User: What surface does this nanobody cover on its target, a CYTH domain-containing protein from Pentatominae?

Target: MSVNKRNIEIKACIKDITELLEKVKSHSDTKEEIIRQEDHFFNAIHGRLKLRILEDDKAQLICYERDDRAGPKLSKYSIALCEDAENMKTVLSTSLGIKGSVKKTRHLFFIKNTRIHVDEVENLGDFIEFEVVLDENQTEEDGKTVAYDLMKLLGVHESDLICGAYMDMILSTKT

Starting nanobody: DVQLVESGGGLVQPGGSLRLSCAASESNFSKYLRAWYRQGPGEQRELVAVITGDGITNYADSVKGRFTISRDNAKNMVYLLMSNLRPEDTAVYYCNRGGAGPWGQGTQVTVSS

Predicted starting complex, target first:
């Protein structure tokens, strides 16, 4: 089943994950959810393709476009829910080849219409992501305003966005 | 808590070589990507090289082929081997966790004839 979504997203490096988590928790509308993920990235003719393996052999097959610019940017996704994650990984890796894999522990929160990820990424470090979900009537600029307001609220600086963009570029062959 | 000490800088002629070192006093050193940055006079700090916890490297175009980043996770050390140095490489060099965490004092590299 395919689902198309419009998000304004930012990614930034975290200097002090303990401090940032405390700030996010104090503003969150929801209780912290901790998710362990393994993302496996495959070669694709169009866009980017990853299999996100979750608990209980469940997975999400995600097709997306990637924009490596710093700062808030529009992202579009198509997601298919999958059972039998292990065999799906084997089928995809055999047919398409694996570009790379990333293991992370994700701390999930929501502030209004924004999904907040505080990610501990194996071998890379700690990152925060905002996913501002746009409804039908919101513009990209509306979403960017929300993202910048949240950066100010949480103490995320523009230099941290540049760091996040560099990390994405460095790992482009894997993601 | 975290302390970064850069060393190994100095005055060198064009075409010369230097090896910079960075000692980090940090638990879970291998968890984090490490990077070298540099800042020339009146310039913004720029990324030079990065290395992941498991050893994957990348370089700025201006230094690719001349500089080599490495790490020793057992000793909590990061290194930058600089070869074929040019006057435009003159800068204060810093190591960091990809722009996150504290900055050290840096180590001066001056390339001049």

Advisor: It covers a patch formed by target residues Cys13 to Lys15, Asn123 to Asp126, and the helices and loops near the C-terminus. Numbering runs sequentially along each chain and follows no antibody scheme. All structures and outcomes here are computed from models of the interface, not measured.

User: What does Ile56→Ser + Gly99→His do to the binder?

Advisor: Ile56 in CDR2 grazes target Lys174, and Gly99 in CDR3 skims Lys15 and Cys163. The variant comes out ahead in the prediction and becomes the running best. Ser56 rests against target Thr173 and Lys174, while His99 lies against Ile162 and Tyr166, its backbone hydrogen-bonding to the tyrosine. The histidine ring may fill empty space, but this pair cannot separate the two effects.

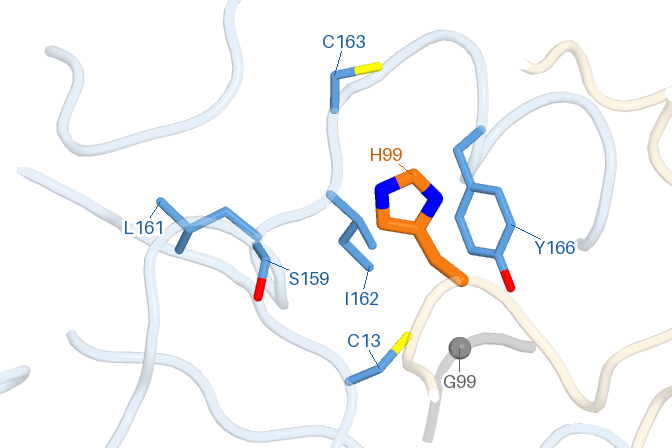
Gly99→His is shown with the old residue gray, the new one orange, and target residues, including Ile162 and Tyr166, blue. Here and below, any dashes link polar atoms that lie close in one sampled model; some don't hold up in repeat predictions, and the text doesn't count them.

User: With both kept, what about Val50→Phe?

Advisor: Val50 in CDR2 sits against target Met169. This replacement comes out far behind the running best. Phenylalanine reaches Met169 and Ile170, but other CDR2 residues lose contacts with target Thr173 and Lys174, including a backbone hydrogen bond. The ring probably props the loop away from the target.

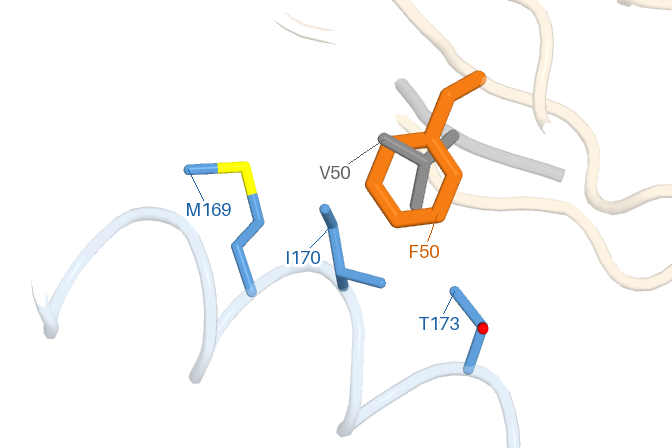
Val50→Phe is shown beside target Met169, Ile170 and Thr173.

User: How does Asn58→Asp + Gly101→Asn fare?

Advisor: Asn58 in CDR2 hydrogen-bonds to the target backbone at Met169 and Ser172 and touches Thr173; Gly101 in CDR3 brushes Lys15. The prediction puts the pair far behind. Asp58 still meets Met169 and bonds to Ser172, and Asn101 bonds to Ser159 and Asp160, but the binder's backbone loses bonds to target Asn123. Aspartate's side chain cannot donate to backbone carbonyls, a possible cause, though neither replacement is isolated.

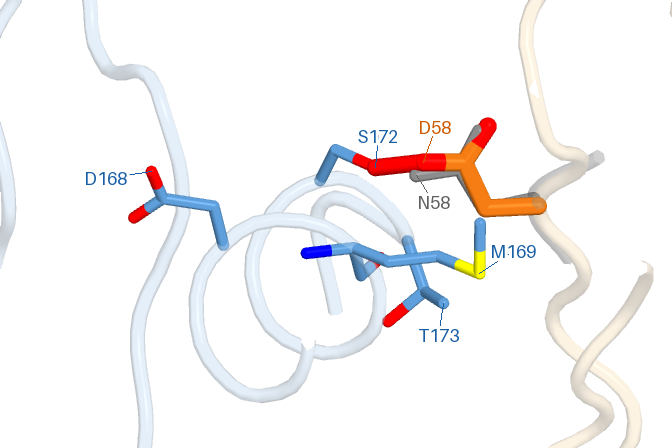
Asn58→Asp is shown with target Met169, Ser172 and Thr173.

User: And Gly98→Asn + His99→Gly in CDR3?

Advisor: Gly98 lightly touches target Tyr166, while His99 lies against Ile162 and Tyr166. This variant comes out behind. Asn98 contacts target Cys13 and hydrogen-bonds with Ile14 and Tyr166, but Gly99 hardly reaches the surface, and binder Val50 leaves Met169. The new contacts may not make up for the missing ring.

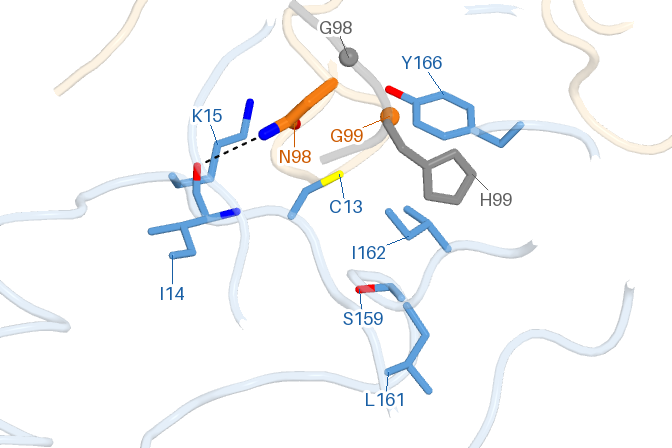
Gly98→Asn + His99→Gly is shown near target Cys13, Ile14, Ile162 and Tyr166.

User: What happens with Ser56→Gly?

Advisor: Ser56 rests against target Thr173 and Lys174. Glycine comes out ahead in the prediction and is carried forward. It only skims Thr173 to Thr175, so added contact does not explain the gain. Its small size or backbone freedom may help CDR2 settle beside the target's tail.

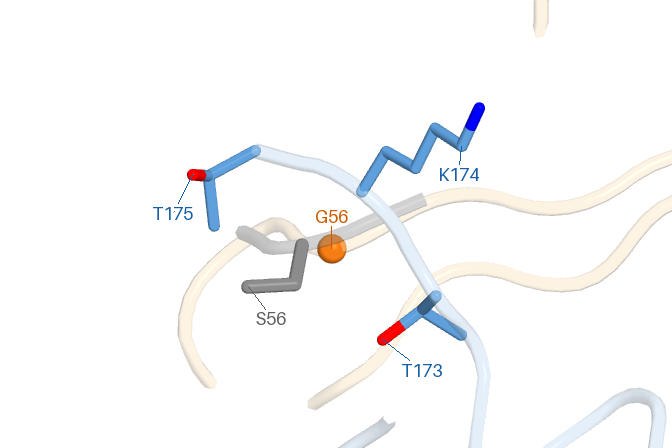
Ser56→Gly is shown beside target Thr173, Lys174 and Thr175.

User: What about Gly53→Thr, also in CDR2?

Advisor: Gly53 shares a backbone-to-backbone hydrogen bond with target Asn123. The variant lands far behind the running best. Threonine touches Asn123 and bonds to it through both backbone and side chain, but binder Asp54 loses its own backbone bond there. A branched residue may distort a turn that suits glycine.

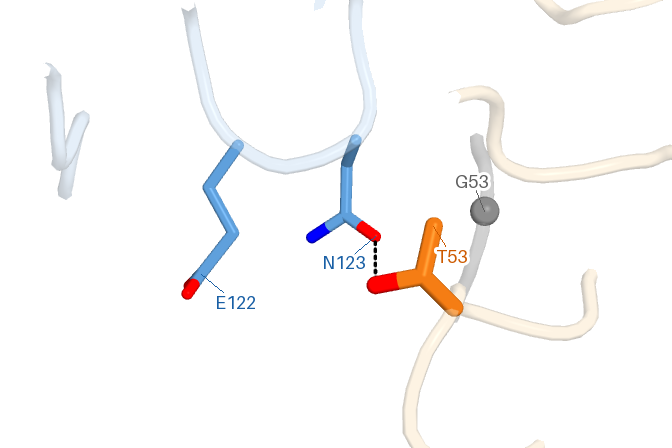
Gly53→Thr is shown with target Glu122 and Asn123.

User: How does Gly98→Arg compare?

Advisor: Gly98 has only a glancing contact with target Tyr166. Arginine comes out far behind. It reaches target Cys13, and the whole binder shifts: Thr52 gains target Ile170, but Tyr32 loses its bond to Asp126, and Leu33 loses its Asn123 bond and Ile170 contact. There seems to be too little room for so long a side chain.

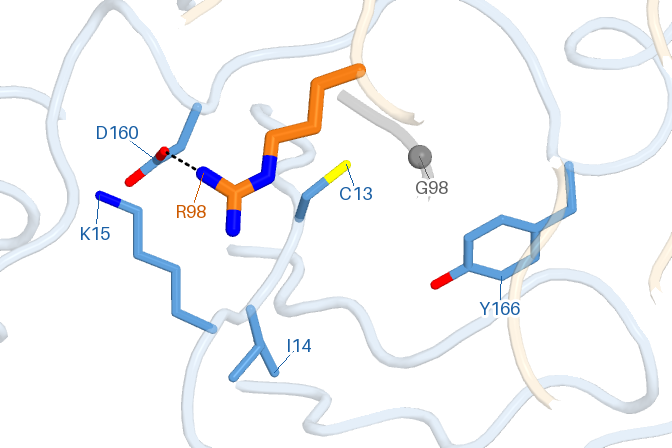
Gly98→Arg is shown near target Cys13, Lys15 and Tyr166.

User: What does Ser30→Gly do in CDR1?

Advisor: Ser30 just brushes target Asn123. The prediction comes out about level, so serine stays. Gly30 has no lasting contact with the target, which suggests that this position contributes little to the interface.

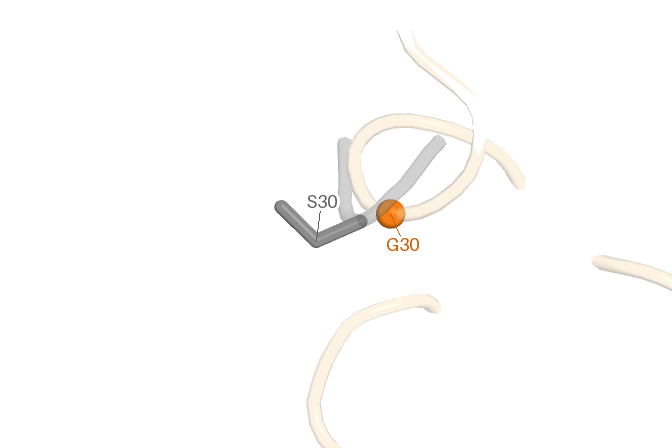
Ser30→Gly is shown with no target residue close enough to draw.

User: And Asp54→Asn?

Advisor: Asp54 in CDR2 lies against target Asn123, hydrogen-bonding through both backbone and side chain. The variant comes out roughly even, leaving the running best unchanged. Asparagine keeps the contact and the backbone bond without the side-chain bond, so neither that bond nor the negative charge appears essential.

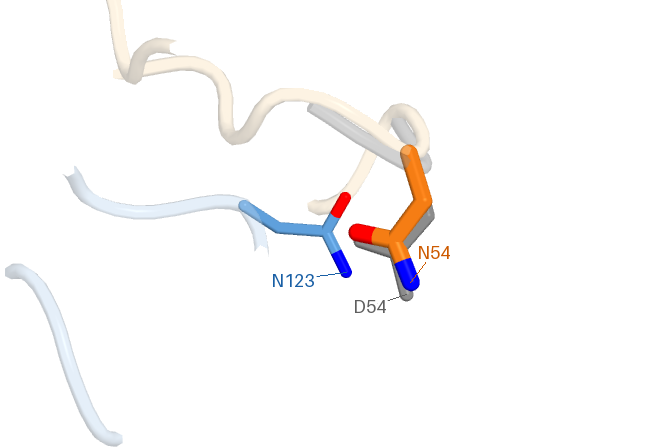
Asp54→Asn is shown beside target Asn123.

User: What follows from Gly56→Leu?

Advisor: Gly56 skims target Thr173 to Thr175. Leucine falls far behind in the prediction. It only grazes Thr173, and although binder Arg97 gains a bond to target Ile14, Asp54 loses its backbone bond to Asn123. Given glycine's lead over serine, bulk here probably disturbs CDR2.

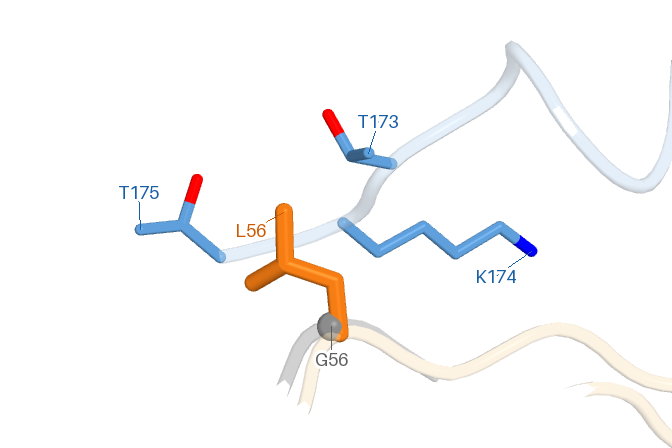
Gly56→Leu is shown with target Thr173, Lys174 and Thr175.

User: How about Gly101→Ser?

Advisor: Gly101 makes faint contact with target Lys15 and Asp160. Serine comes out ahead and joins the running best. Its hydroxyl hydrogen-bonds to target Ser159 and Asp160, and its backbone also bonds to Asp160. Binder Arg97 gains contact with Lys15 and a bond to the Ile14 backbone. A small polar side chain likely anchors CDR3 to this polar helical patch.

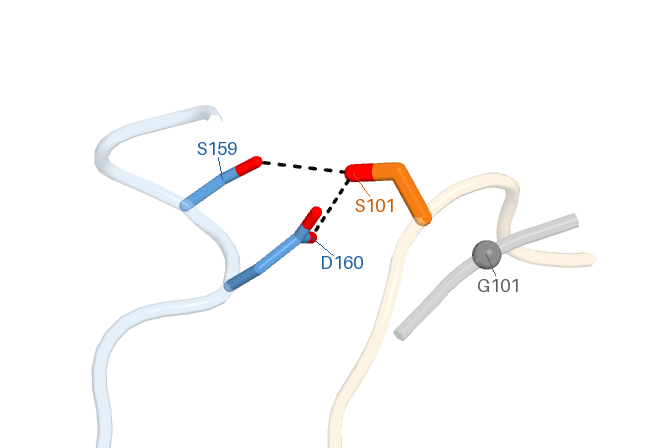
Gly101→Ser is shown beside target Ser159 and Asp160.

User: What is the result of Leu33→Tyr + His99→Asn?

Advisor: Leu33 in CDR1 nestles against target Leu124 and Ile170 and pairs with the Asn123 backbone. His99 now contacts Asp160, Ile162 and Tyr166 and bonds to the Ser159 backbone. Together the replacements come out far behind. Tyr33 keeps the hydrophobic contacts, with its backbone bonded to Leu124, while Asn99 retains only Tyr166. Binder Asp54, Asn58 and Arg97 lose hydrogen bonds, though Ser101 gains one. Crowding at 33, lost coverage at 99, or both could be responsible.

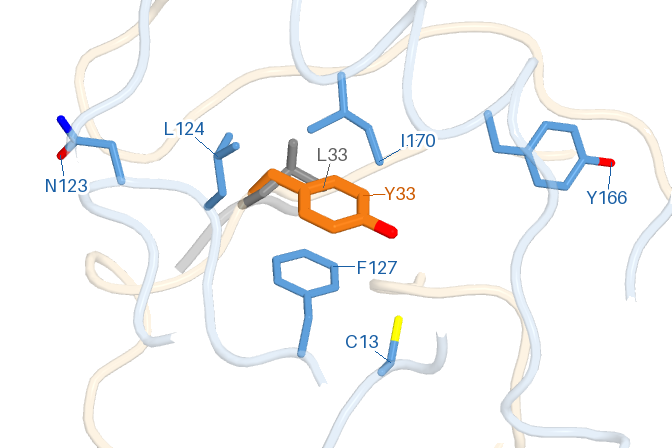
Leu33→Tyr is shown near target Asn123, Leu124 and Ile170.

User: And Val50→Thr + Ser101→His?

Advisor: Val50 contacts target Met169 and Ile170, and Ser101 bonds to Ser159 and Asp160. In the prediction, this pair ends up far behind. Thr50 scarcely reaches its hydrophobic neighbors. His101 touches target His157 and still bonds to Asp160, but the Ser159 bond goes, as does binder Arg97's bond to Ile14. Polarity at 50 and bulk at 101 are both plausible costs.

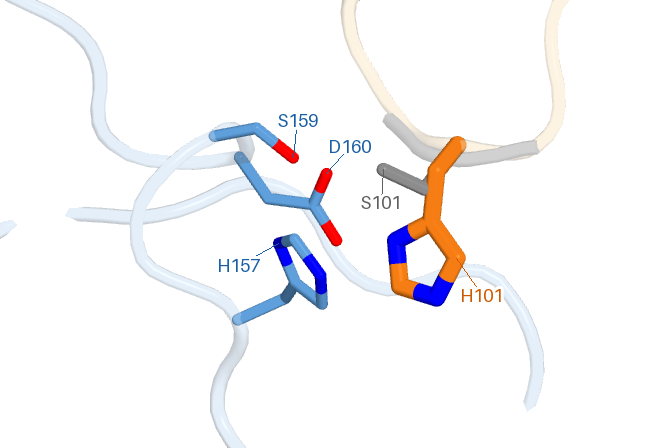
Ser101→His is shown with target His157, Ser159 and Asp160.

User: What does Ala100→Asp do?

Advisor: Ala100 in CDR3 leans against target Lys15. Aspartate comes out far behind the running best. It forms no salt bridge with the lysine and only brushes Cys13 to Lys15 and Asp160. Binder Arg97 and His99 also lose close contact with Lys15 and Asp160, respectively. The carboxylate may be costly to shield from water, or repelled by target Asp160.

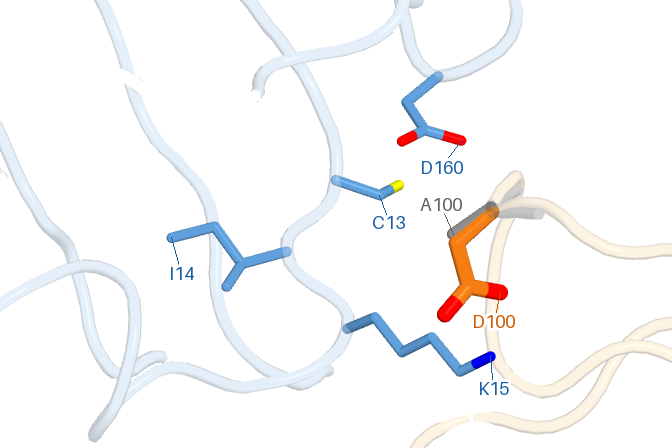
Ala100→Asp is shown near target Cys13, Ile14, Lys15 and Asp160.

User: How does Asp54→Ile + Asn58→Gln turn out?

Advisor: Asp54 hydrogen-bonds to target Asn123, and Asn58 to the backbone of Met169 and Ser172. The variant comes out behind. Ile54 touches Asn123 without bonding, while Gln58 bonds to Ser172 but no longer to Met169. Binder Leu33 and Thr57 lose bonds to target Asn123 and Lys174, respectively. The thinner hydrogen-bond network probably matters, though each replacement's share is unclear.

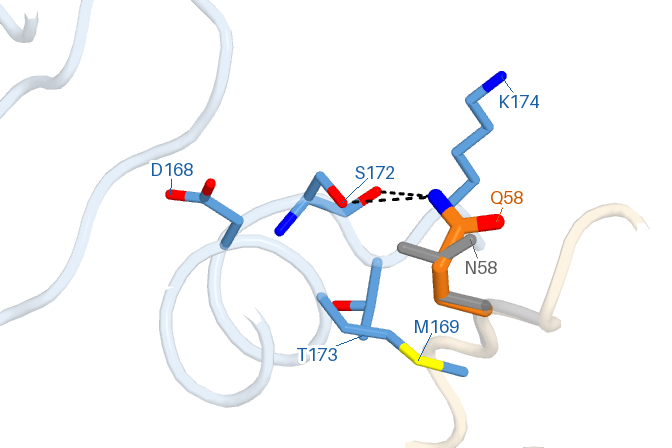
Asn58→Gln is shown beside target Met169, Ser172 and Thr173.

User: What about His99→Gly alone?

Advisor: His99 covers target Asp160, Ile162 and Tyr166 and bonds to the Ser159 backbone. The prediction places glycine far behind. It merely grazes Ser159, and binder Thr57, Arg97 and Ser101 lose interactions too. This isolates the histidine's contribution and suggests that its ring both covers the target and steadies CDR3.

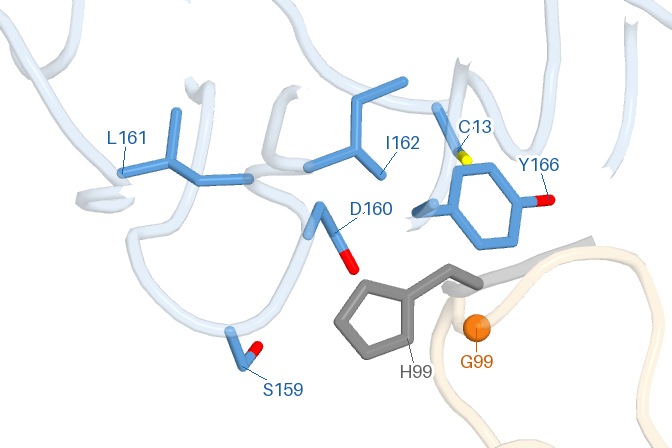
His99→Gly is shown with target Ser159, Asp160, Ile162 and Tyr166.

User: And Ala100→Leu?

Advisor: Alanine's contact is with target Lys15. Leucine comes out ahead in the prediction and is kept. It spreads across target Cys13, Ile14 and Lys15, although binder Arg97 no longer rests against Lys15. Taken with the aspartate result, this suggests a site that favors nonpolar contact despite the nearby positive charge.

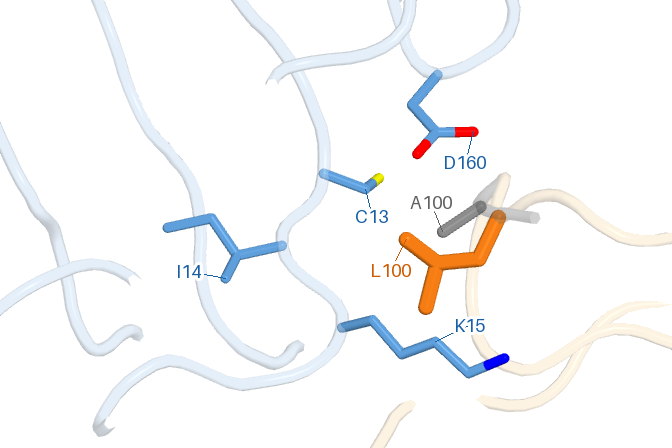
Ala100→Leu is shown near target Cys13, Ile14, Lys15 and Asp160.

User: Which design is best overall?

Advisor: The one carrying Ile56→Gly + Gly99→His + Ala100→Leu + Gly101→Ser. It comes out far ahead of the starting nanobody, and its interface is predicted with confidence.

Final sequence: DVQLVESGGGLVQPGGSLRLSCAASESNFSKYLRAWYRQGPGEQRELVAVITGDGGTNYADSVKGRFTISRDNAKNMVYLLMSNLRPEDTAVYYCNRGHLSPWGQGTQVTVSS

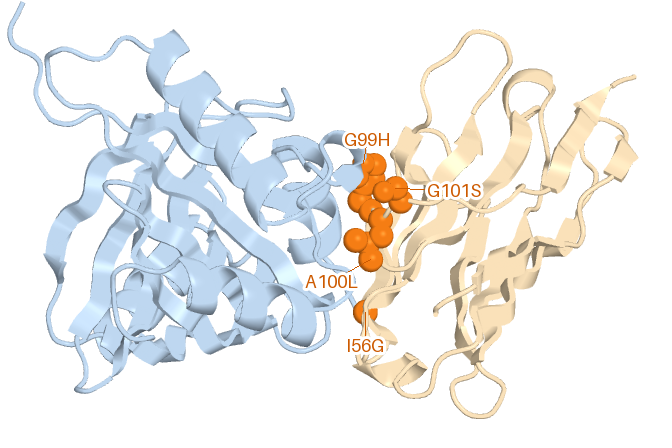
The whole complex is shown with the target pale blue, the binder pale orange, and side chains that differ from the start as orange spheres.

User: What does this target want from a binder?

Advisor: The predictions favor a CDR3 with histidine at 99 against target Ile162 and Tyr166, a nonpolar side chain such as leucine at 100 over Cys13 to Lys15, and a small hydrogen-bonding serine at 101 beside Ser159 and Asp160. Binder Arg97 bonds to the nearby target backbone.

Elsewhere they favor keeping the moderately sized hydrophobic residues Leu33, Leu47 and Val50 against the target patch of Leu124, Tyr166, Met169 and Ile170. Aspartate or asparagine at binder position 54 suits target Asn123, and Asn58 supplies hydrogen bonds to the backbone of Met169 and Ser172.

Glycine is favored at binder positions 53, 56 and 98. The predictions argue against bulk there, an aromatic ring at 50, a negative charge at 100, and removing the ring at 99. An added contact tends not to pay when it disrupts the backbone hydrogen bonds around target Asn123 or Lys174.